# Reading side-chain changes in a minibinder for S-adenosylmethionine decarboxylase

The target was a bacterial S-adenosylmethionine decarboxylase proenzyme, the precursor of an enzyme of polyamine synthesis. The site was a face of β-strands and neighboring loops, mixing hydrophobic and polar side chains. An 82-residue minibinder lay against it with two helices.

Target sequence: MSPLGSHIILEMYDCPPERLDDVACVLDALRTAAKRARSTLLAENHHRFDPQGVTAIALLAESHISIHTWPELGYAAADVFTCGAHTDPQAACEVLVAALGAGRHEQRNMPRGVLPPVRPVRLPRAAEG

Starting binder sequence: MDDDDDDLTEDERRRRELRQQKRRIVANLMMSQQDIFAGFALLLRELRNDPGMRRRYEEMVEFMREIRDFTMELIRKILEDN

A model of the two together, with the target as the first chain:
Amino acid sequence: MSPLGSHIILEMYDCPPERLDDVACVLDALRTAAKRARSTLLAENHHRFDPQGVTAIALLAESHISIHTWPELGYAAADVFTCGAHTDPQAACEVLVAALGAGRHEQRNMPRGVLPPVRPVRLPRAAEG
Amino acid sequence: MDDDDDDLTEDERRRRELRQQKRRIVANLMMSQQDIFAGFALLLRELRNDPGMRRRYEEMVEFMREIRDFTMELIRKILEDN
Repeated sequence: MSPLGSHIILEMYDCPPERLDDVACVLDALRTAAKRARSTLLAENHHRFDPQGVTAIALLAESHISIHTWPELGYAAADVFTCGAHTDPQAACEVLVAALGAGRHEQRNMPRGVLPPVRPVRLPRAAEG
Repeated sequence: MDDDDDDLTEDERRRRELRQQKRRIVANLMMSQQDIFAGFALLLRELRNDPGMRRRYEEMVEFMREIRDFTMELIRKILEDN
């Protein structure tokens, strides 16, 4: 049975620090990722940290994409969470990796809304003794 | 084309579909809020354990509140737009 949603945790390493600290670059990557995920962008927000680093969130009709960057480490963490069979969260991850210039990346896919298997529980009959 | 009742039924079906779509979007945004909070909580734990990251920790806590309010406002607007 297909899950209701897909949640990908993306780790990006060896990213150019100047891209990770560039709010316009990070927001553009989010918008492009949402489009390539075949999702509908409803709203976005961001925060640039002092002295560096960005957190940005794209709220989608299908859930969200978020990015947290550490330019001092060349590292960014993203999560891509989309609900609906029409979406392509893997394509969003590929956009983020390319746009932020990651030298390497790792991801973990977590299906969401998977119904647990229904198993008959074999209980002893209620005994009077 | 004998039946004008089909036009009324069609409008009612469209409104029902719009309500269902809004409910799905709101459910997706509620799941998003829970997952954003869980992800932020993991990052906050790492930031709190690193003394060099205290300012970033404090800024992240403030931004989490902003994101919560931002998401809830979006949800409220979707629910008001009948």

All structures and verdicts here came from computed predictions, with no affinity ever measured. Each round changed the binder in the best design so far, called the baseline, and was judged against it.

## Round 1: D35Y/M60Q

Binder D35, in helix 1, lay against target H7 and F81 and formed a salt bridge with R112. Binder M60, in helix 2, touched target F49. The calculation strongly disfavored the pair, and could not place the variant reliably. Tyrosine removed the charge that complemented R112, while glutamine put a polar group in place of a hydrophobic one. Either could have been responsible.

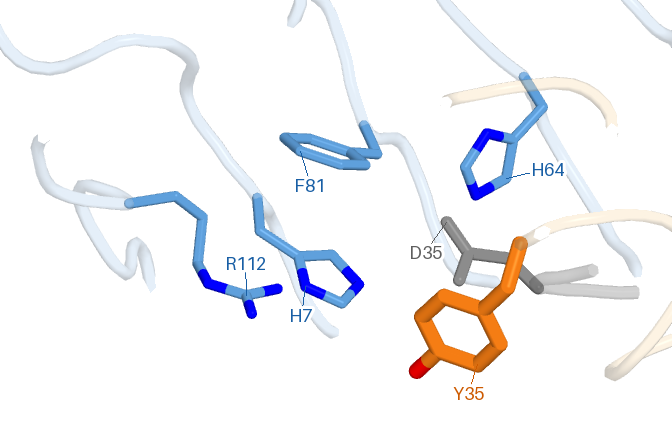
D35Y with target H7, H64, F81 and R112, showing the old side chain in gray, the new one in orange and target residues in blue. Only one of the repeated predictions is pictured each time, with dashes for its possible hydrogen bonds; some don't hold up in repeat predictions, and the text doesn't count them.

## Round 2: F40Y/M60L

Binder F40, in helix 1, rested on target T55, I57 and H68, and binder M60 on target F49. Together the changes were predicted to impair binding severely, leaving no trustworthy binding mode. A tyrosine hydroxyl may have been hard to accommodate, or branched leucine may have fitted less well than flexible methionine.

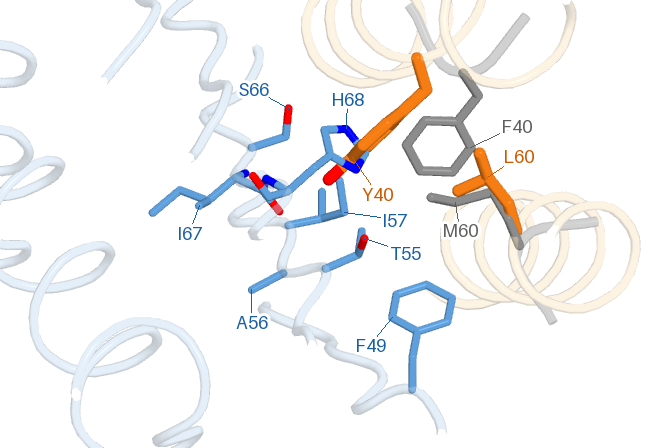
F40Y/M60L superimposed on the baseline, with target F49, T55, I57 and H68.

## Round 3: S32A

Binder S32, in helix 1, sat against target S63 and H64 and hydrogen-bonded to H64. Alanine was heavily disfavored by the calculation, and the docking became uncertain. Since only a hydroxyl was removed, that hydrogen bond was probably an important anchor.

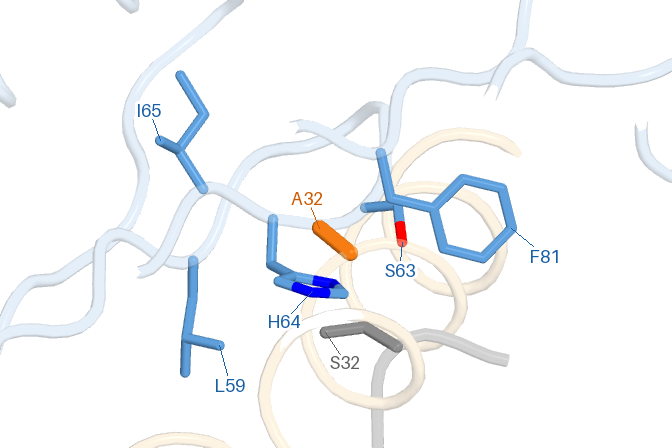
S32A superimposed on the baseline, with target S63, H64 and F81.

## Round 4: D35E/L74F

Binder D35 paired with target R112 beside H7 and F81, while binder L74, in helix 2, contacted target L42 and L59. This combination was predicted to impair binding. E35 kept the salt bridge and both neighbors, and also packed against R112. F74 kept target L42 but traded L59 for A43. Losing L59 was a plausible cost, although the longer acid could also have contributed.

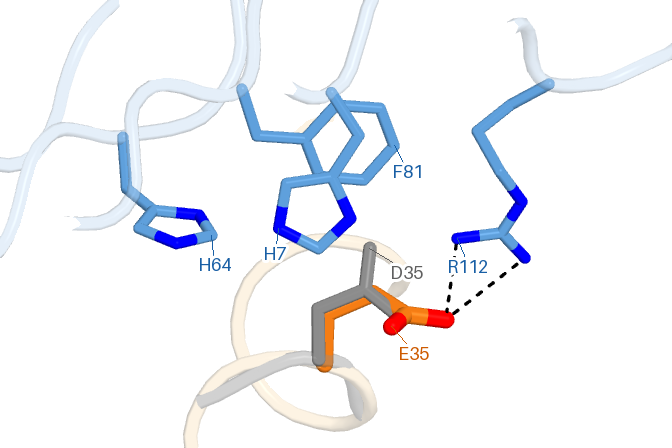
D35E with target H7, H64, F81 and R112.

## Round 5: R56K

Binder R56, in helix 2, lay against target F49 and W70 and hydrogen-bonded to the T69 backbone. The calculation disfavored lysine. K56 only grazed target F49, D50 and E72, and the backbone bond was gone. Binder E66 gained a hydrogen bond to target N45, apparently too little to make up for the loosening at position 56.

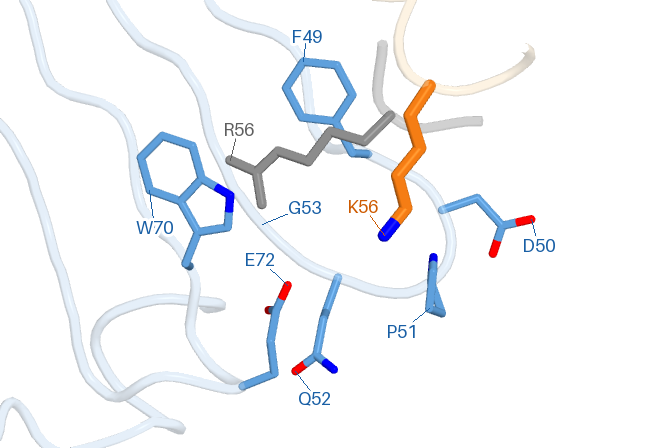
R56K with target F49, D50, W70 and E72.

## Round 6: M53Y

Binder M53, in the loop between the helices, made only glancing contact with target W70 and E72. Tyrosine was predicted to improve binding, and it joined the baseline. Y53 packed against both residues and hydrogen-bonded to E72. It probably suited this spot by offering a ring to the tryptophan and a hydrogen-bond donor to the carboxylate.

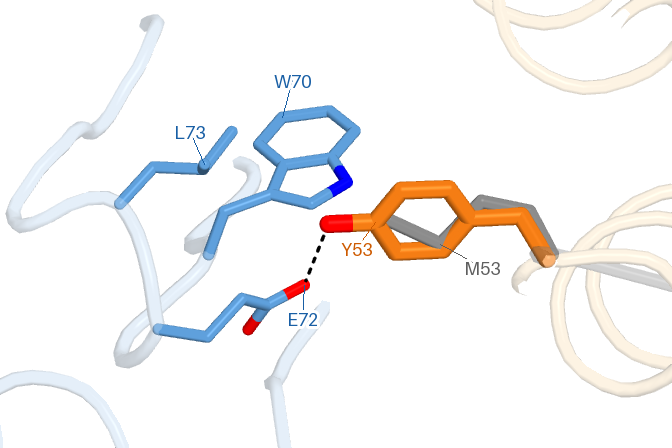
M53Y with target W70, E72 and L73.

## Round 7: R56K

With Y53 now nearby, binder R56 still touched target F49 and W70 and bonded to the T69 backbone. This time the calculation favored lysine, which was carried forward. K56 lost the W70 contact but, unlike in round 5, held on to F49 and the backbone bond. Y53 may have steadied this corner and covered W70 well enough for a slimmer side chain to work. The same change had opposite outcomes in backgrounds differing by one residue.

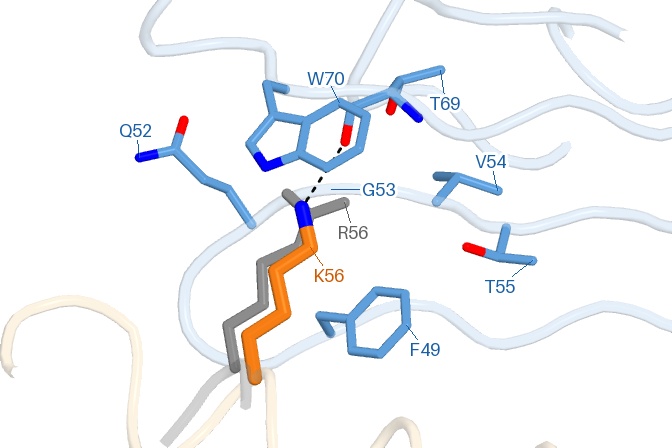
R56K with target F49, T69 and W70.

## Round 8: I25S

Binder I25, in helix 1, packed against A61 in a target loop. Predicted binding was impaired by serine. S25 hardly reached A61, and binder S32 lost its hydrogen bonds to target S63, which it had acquired since the start. Isoleucine's hydrophobic bulk probably helped seat the helix against this loop.

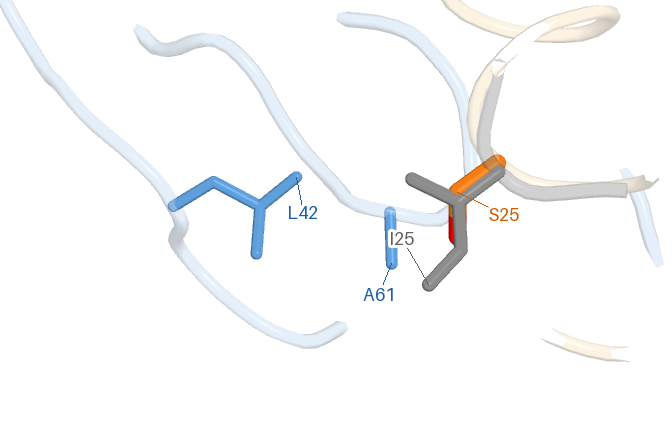
I25S with target L42 and A61.

## Round 9: D69A

Binder D69, in helix 2, had no persistent contact with the target. The calculation was essentially indifferent to alanine, and the baseline stayed as it was. A69 made no lasting contact either. The hydrogen bonds from binder S32 to target S63 disappeared here too, which suggested that their loss alone did not explain round 8.

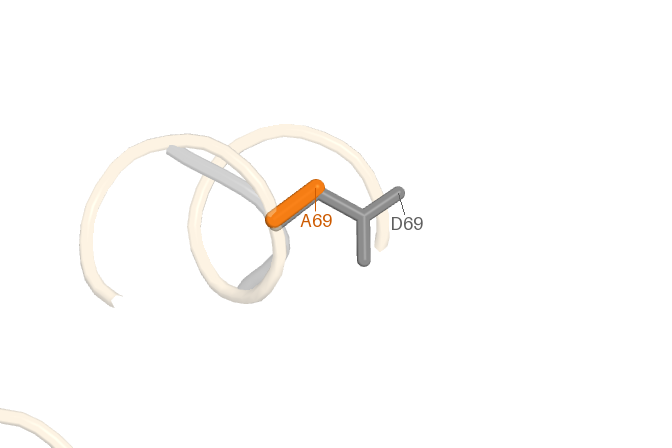
D69A, with no target residue close enough to draw.

## Round 10: S32A

In the current baseline, binder S32 hydrogen-bonded to target H64 and to both the side chain and backbone of S63. Alanine was again predicted to impair binding greatly, with no dependable pose emerging. Read alongside rounds 3 and 9, this pointed to the H64 bond as the likelier essential one.

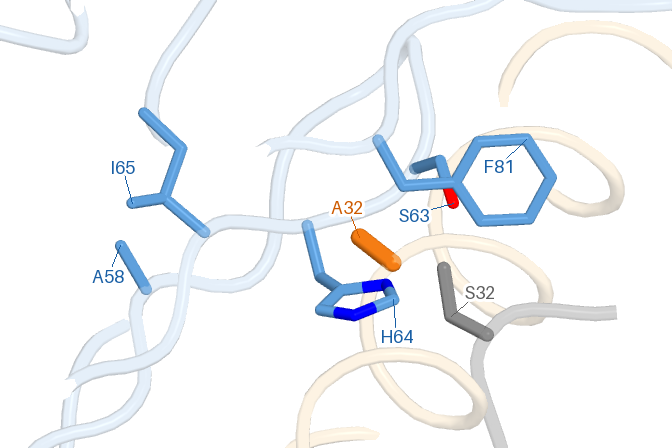
S32A superimposed on the baseline, with target S63, H64 and I65.

## Round 11: K56R/R65K

Binder K56 touched target F49 and bonded to the T69 backbone, while binder R65, also in helix 2, had no regular target partner. The pair was disfavored by the calculation. R56 kept those interactions and regained target W70, and K65 stayed out of contact. The contacts did not explain the decline. It agreed with round 7's preference for lysine alongside Y53, though an effect of R65K could not be excluded.

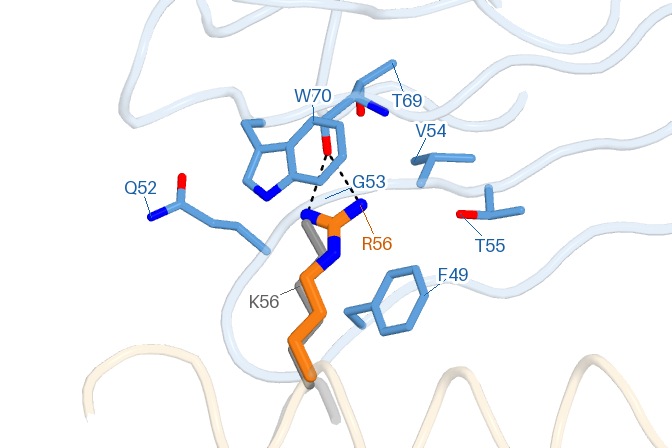
K56R with target F49, T69 and W70.

## Round 12: L74R

Binder L74 lay against target L42 and L59. Arginine was predicted to impair binding. R74 kept only L42, and brought a charge to a hydrophobic patch. Both replacements tried here lost L59, so leucine's shape may have mattered as well as its nonpolar character.

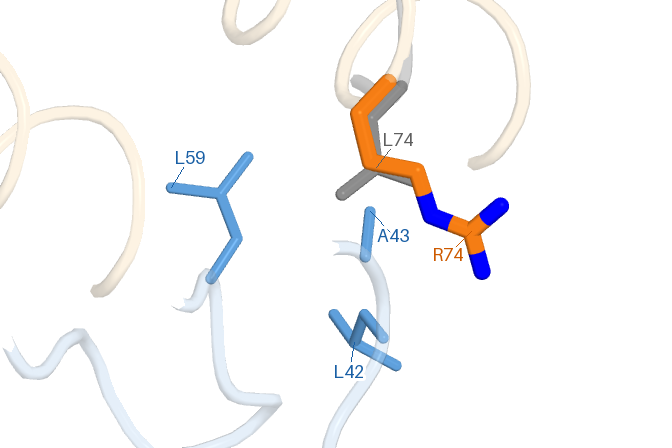
L74R with target L42, A43 and L59.

## Round 13: F40Y/E66D

Binder F40 contacted target T55 and H68, and binder E66, in helix 2, hydrogen-bonded to target N45. The calculation came out strongly against the pair and gave no credible docked arrangement. F40Y had now appeared in two such variants, casting suspicion on the added hydroxyl. It was never tried alone, however, and the shorter aspartate might have fallen short of N45.

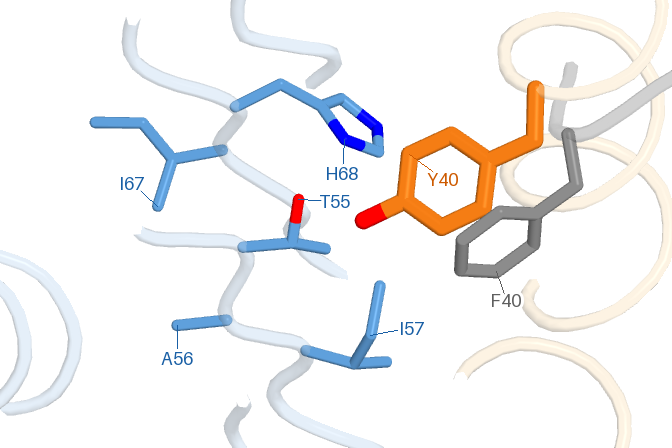
F40Y superimposed on the baseline, with target T55, I57 and H68.

## Round 14: L47F

Binder L47, in helix 1, just brushed target W70. A large impairment of binding was predicted for phenylalanine. The binder adopted a different pose, in which F47 had no stable target contact. The larger ring may have disturbed packing near the binder's loop, but the contacts did not establish a cause.

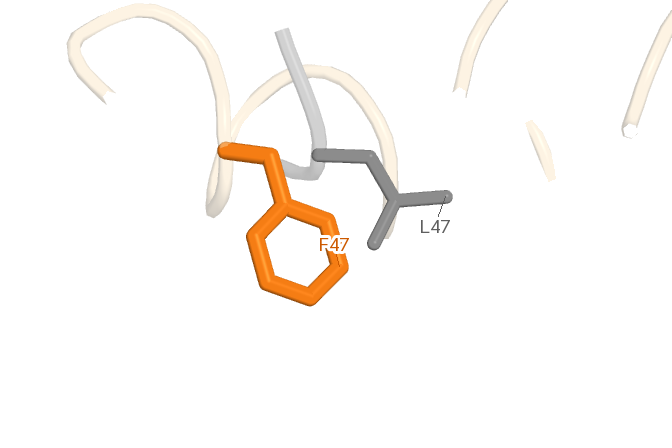
L47F with the two binders superimposed and no target residue close enough to draw.

## Round 15: F70V

Binder F70, in helix 2, spread across target A43, E44, N45 and L59. Valine was disfavored by the calculation. V70 made only faint contact with A43, N45 and L59. Binder E59 gained packing against target H47, but the hydrogen bonds from binder S32 to target S63 and from binder E66 to target N45 were lost. Valine was probably too small to cover this stretch of the sheet.

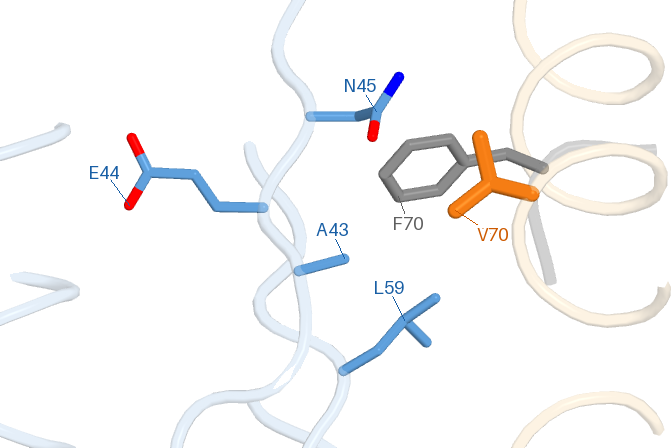
F70V with target A43, E44, N45 and L59.

## Round 16: N28W

Binder N28, in helix 1, hydrogen-bonded to the backbone of target A61 and nestled against E62, S63 and C83. Tryptophan was predicted to impair binding drastically, and the model no longer placed the binder with confidence. The bulky indole probably could neither fit this space nor reproduce the amide's hydrogen bond.

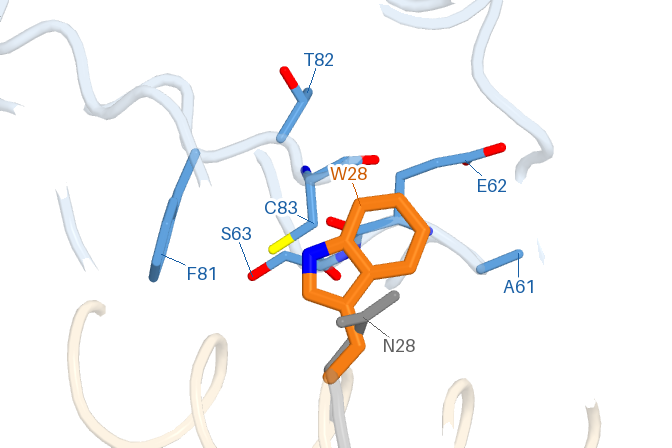
N28W superimposed on the baseline, with target A61, E62, S63 and C83.

## Round 17: S32Y/E59S

Binder S32 bonded to target S63 and H64. Binder E59, in helix 2, touched target F49 and hydrogen-bonded to H47 and the D50 backbone, despite lying near D50's negative charge. The calculation sharply disfavored this variant, whose position on the target was unresolved. Tyrosine would hold its hydroxyl much farther out than serine, while S59 was probably too short to keep the glutamate's bonds. Their effects could not be separated.

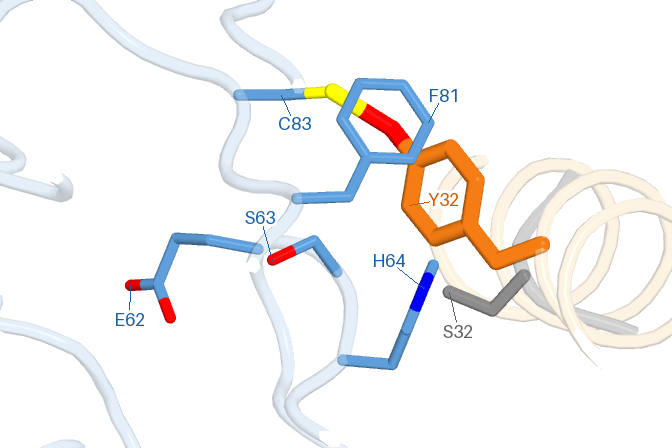
S32Y with target E62, S63, H64 and F81.

## Round 18: L43I/F63L

Binder L43, in helix 1, touched target H68, W70 and V121. Binder F63, in helix 2, covered target N45, H46, H47 and T55. The pair was predicted to improve binding and became the new baseline. I43 retained H68 and W70, L63 retained H47 and T55, and binder E66 lost its bond to target N45. The shrinking set of contacts did not explain the gain, although a subtly better fit was possible.

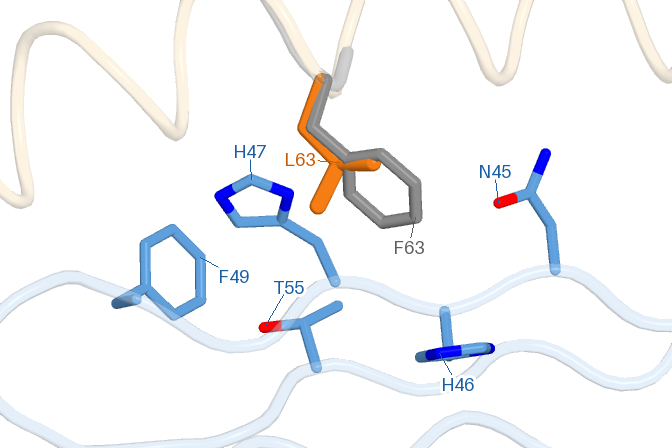
F63L with target N45, H46, H47 and T55.

## Round 19: L63F

Binder L63 rested on target H47 and T55. Restoring phenylalanine left predicted binding about the same, so leucine stayed. F63 recovered target N45 and H46, and binder F40 regained target T55, with no evident benefit. Because this variant kept I43 and did about as well, L43I was the likelier source of the previous round's gain.

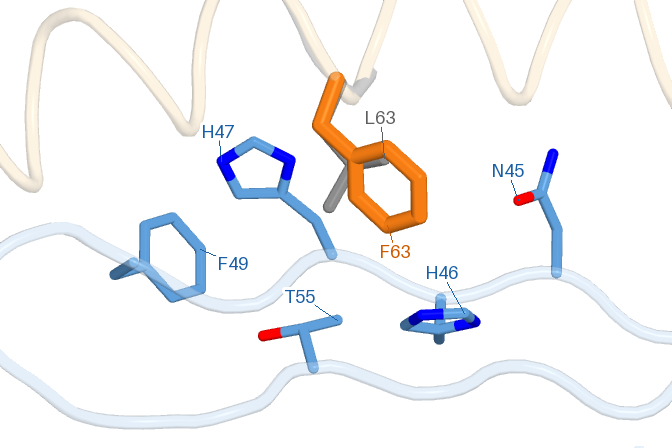
L63F with target N45, H46, H47 and T55.

## The best design and what the target wants

The best design came from round 18 and carried L43I/M53Y/R56K/F63L. The calculation favored it over the start by a wide margin and modelled its interface with confidence.

Final binder sequence: MDDDDDDLTEDERRRRELRQQKRRIVANLMMSQQDIFAGFALILRELRNDPGYRRKYEEMVELMREIRDFTMELIRKILEDN

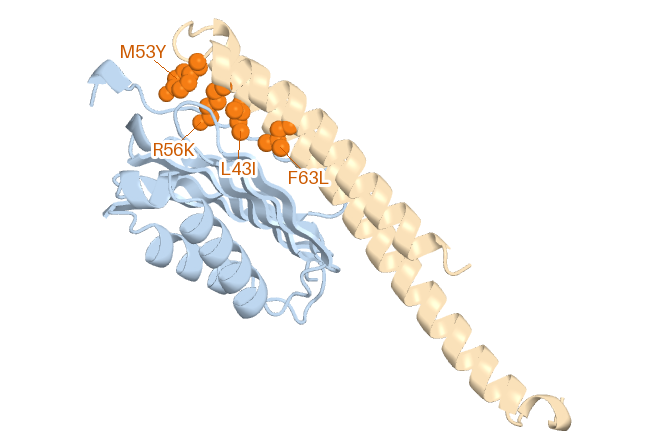
The final complex, with the target in pale blue, the binder in pale orange and side chains that differ from the start as orange spheres.

On helix 1, the predictions favored small polar residues facing the target's A61 to H64 segment: N28 for the A61 backbone and S32 for H64, supported by hydrophobic I25. Binder D35, paired with target R112, and binder F40, against target H68, also looked worth keeping, though they were only changed alongside other residues.

Around target W70, the calculation favored binder Y53, which also bonded to target E72, and probably binder I43. Binder K56 reached the target T69 backbone and was preferred over arginine only once Y53 was present. Farther along helix 2, the predictions favored hydrophobic coverage of the sheet, with a broad ring at binder position 70 and leucine at 74 against target L42 and L59. Binder position 63 accepted leucine or phenylalanine, and position 69 tolerated alanine.

The predictions argued against removing the hydroxyl at binder position 32, putting large rings at 28 or 47, shrinking 25 or 70, and placing arginine at 74. Tyrosine at 32, 35 or 40 was suspect on the evidence of paired changes. Overall, they favored well-placed hydrogen bonds and close-fitting side chains, and extra contacts alone did not guarantee a better result.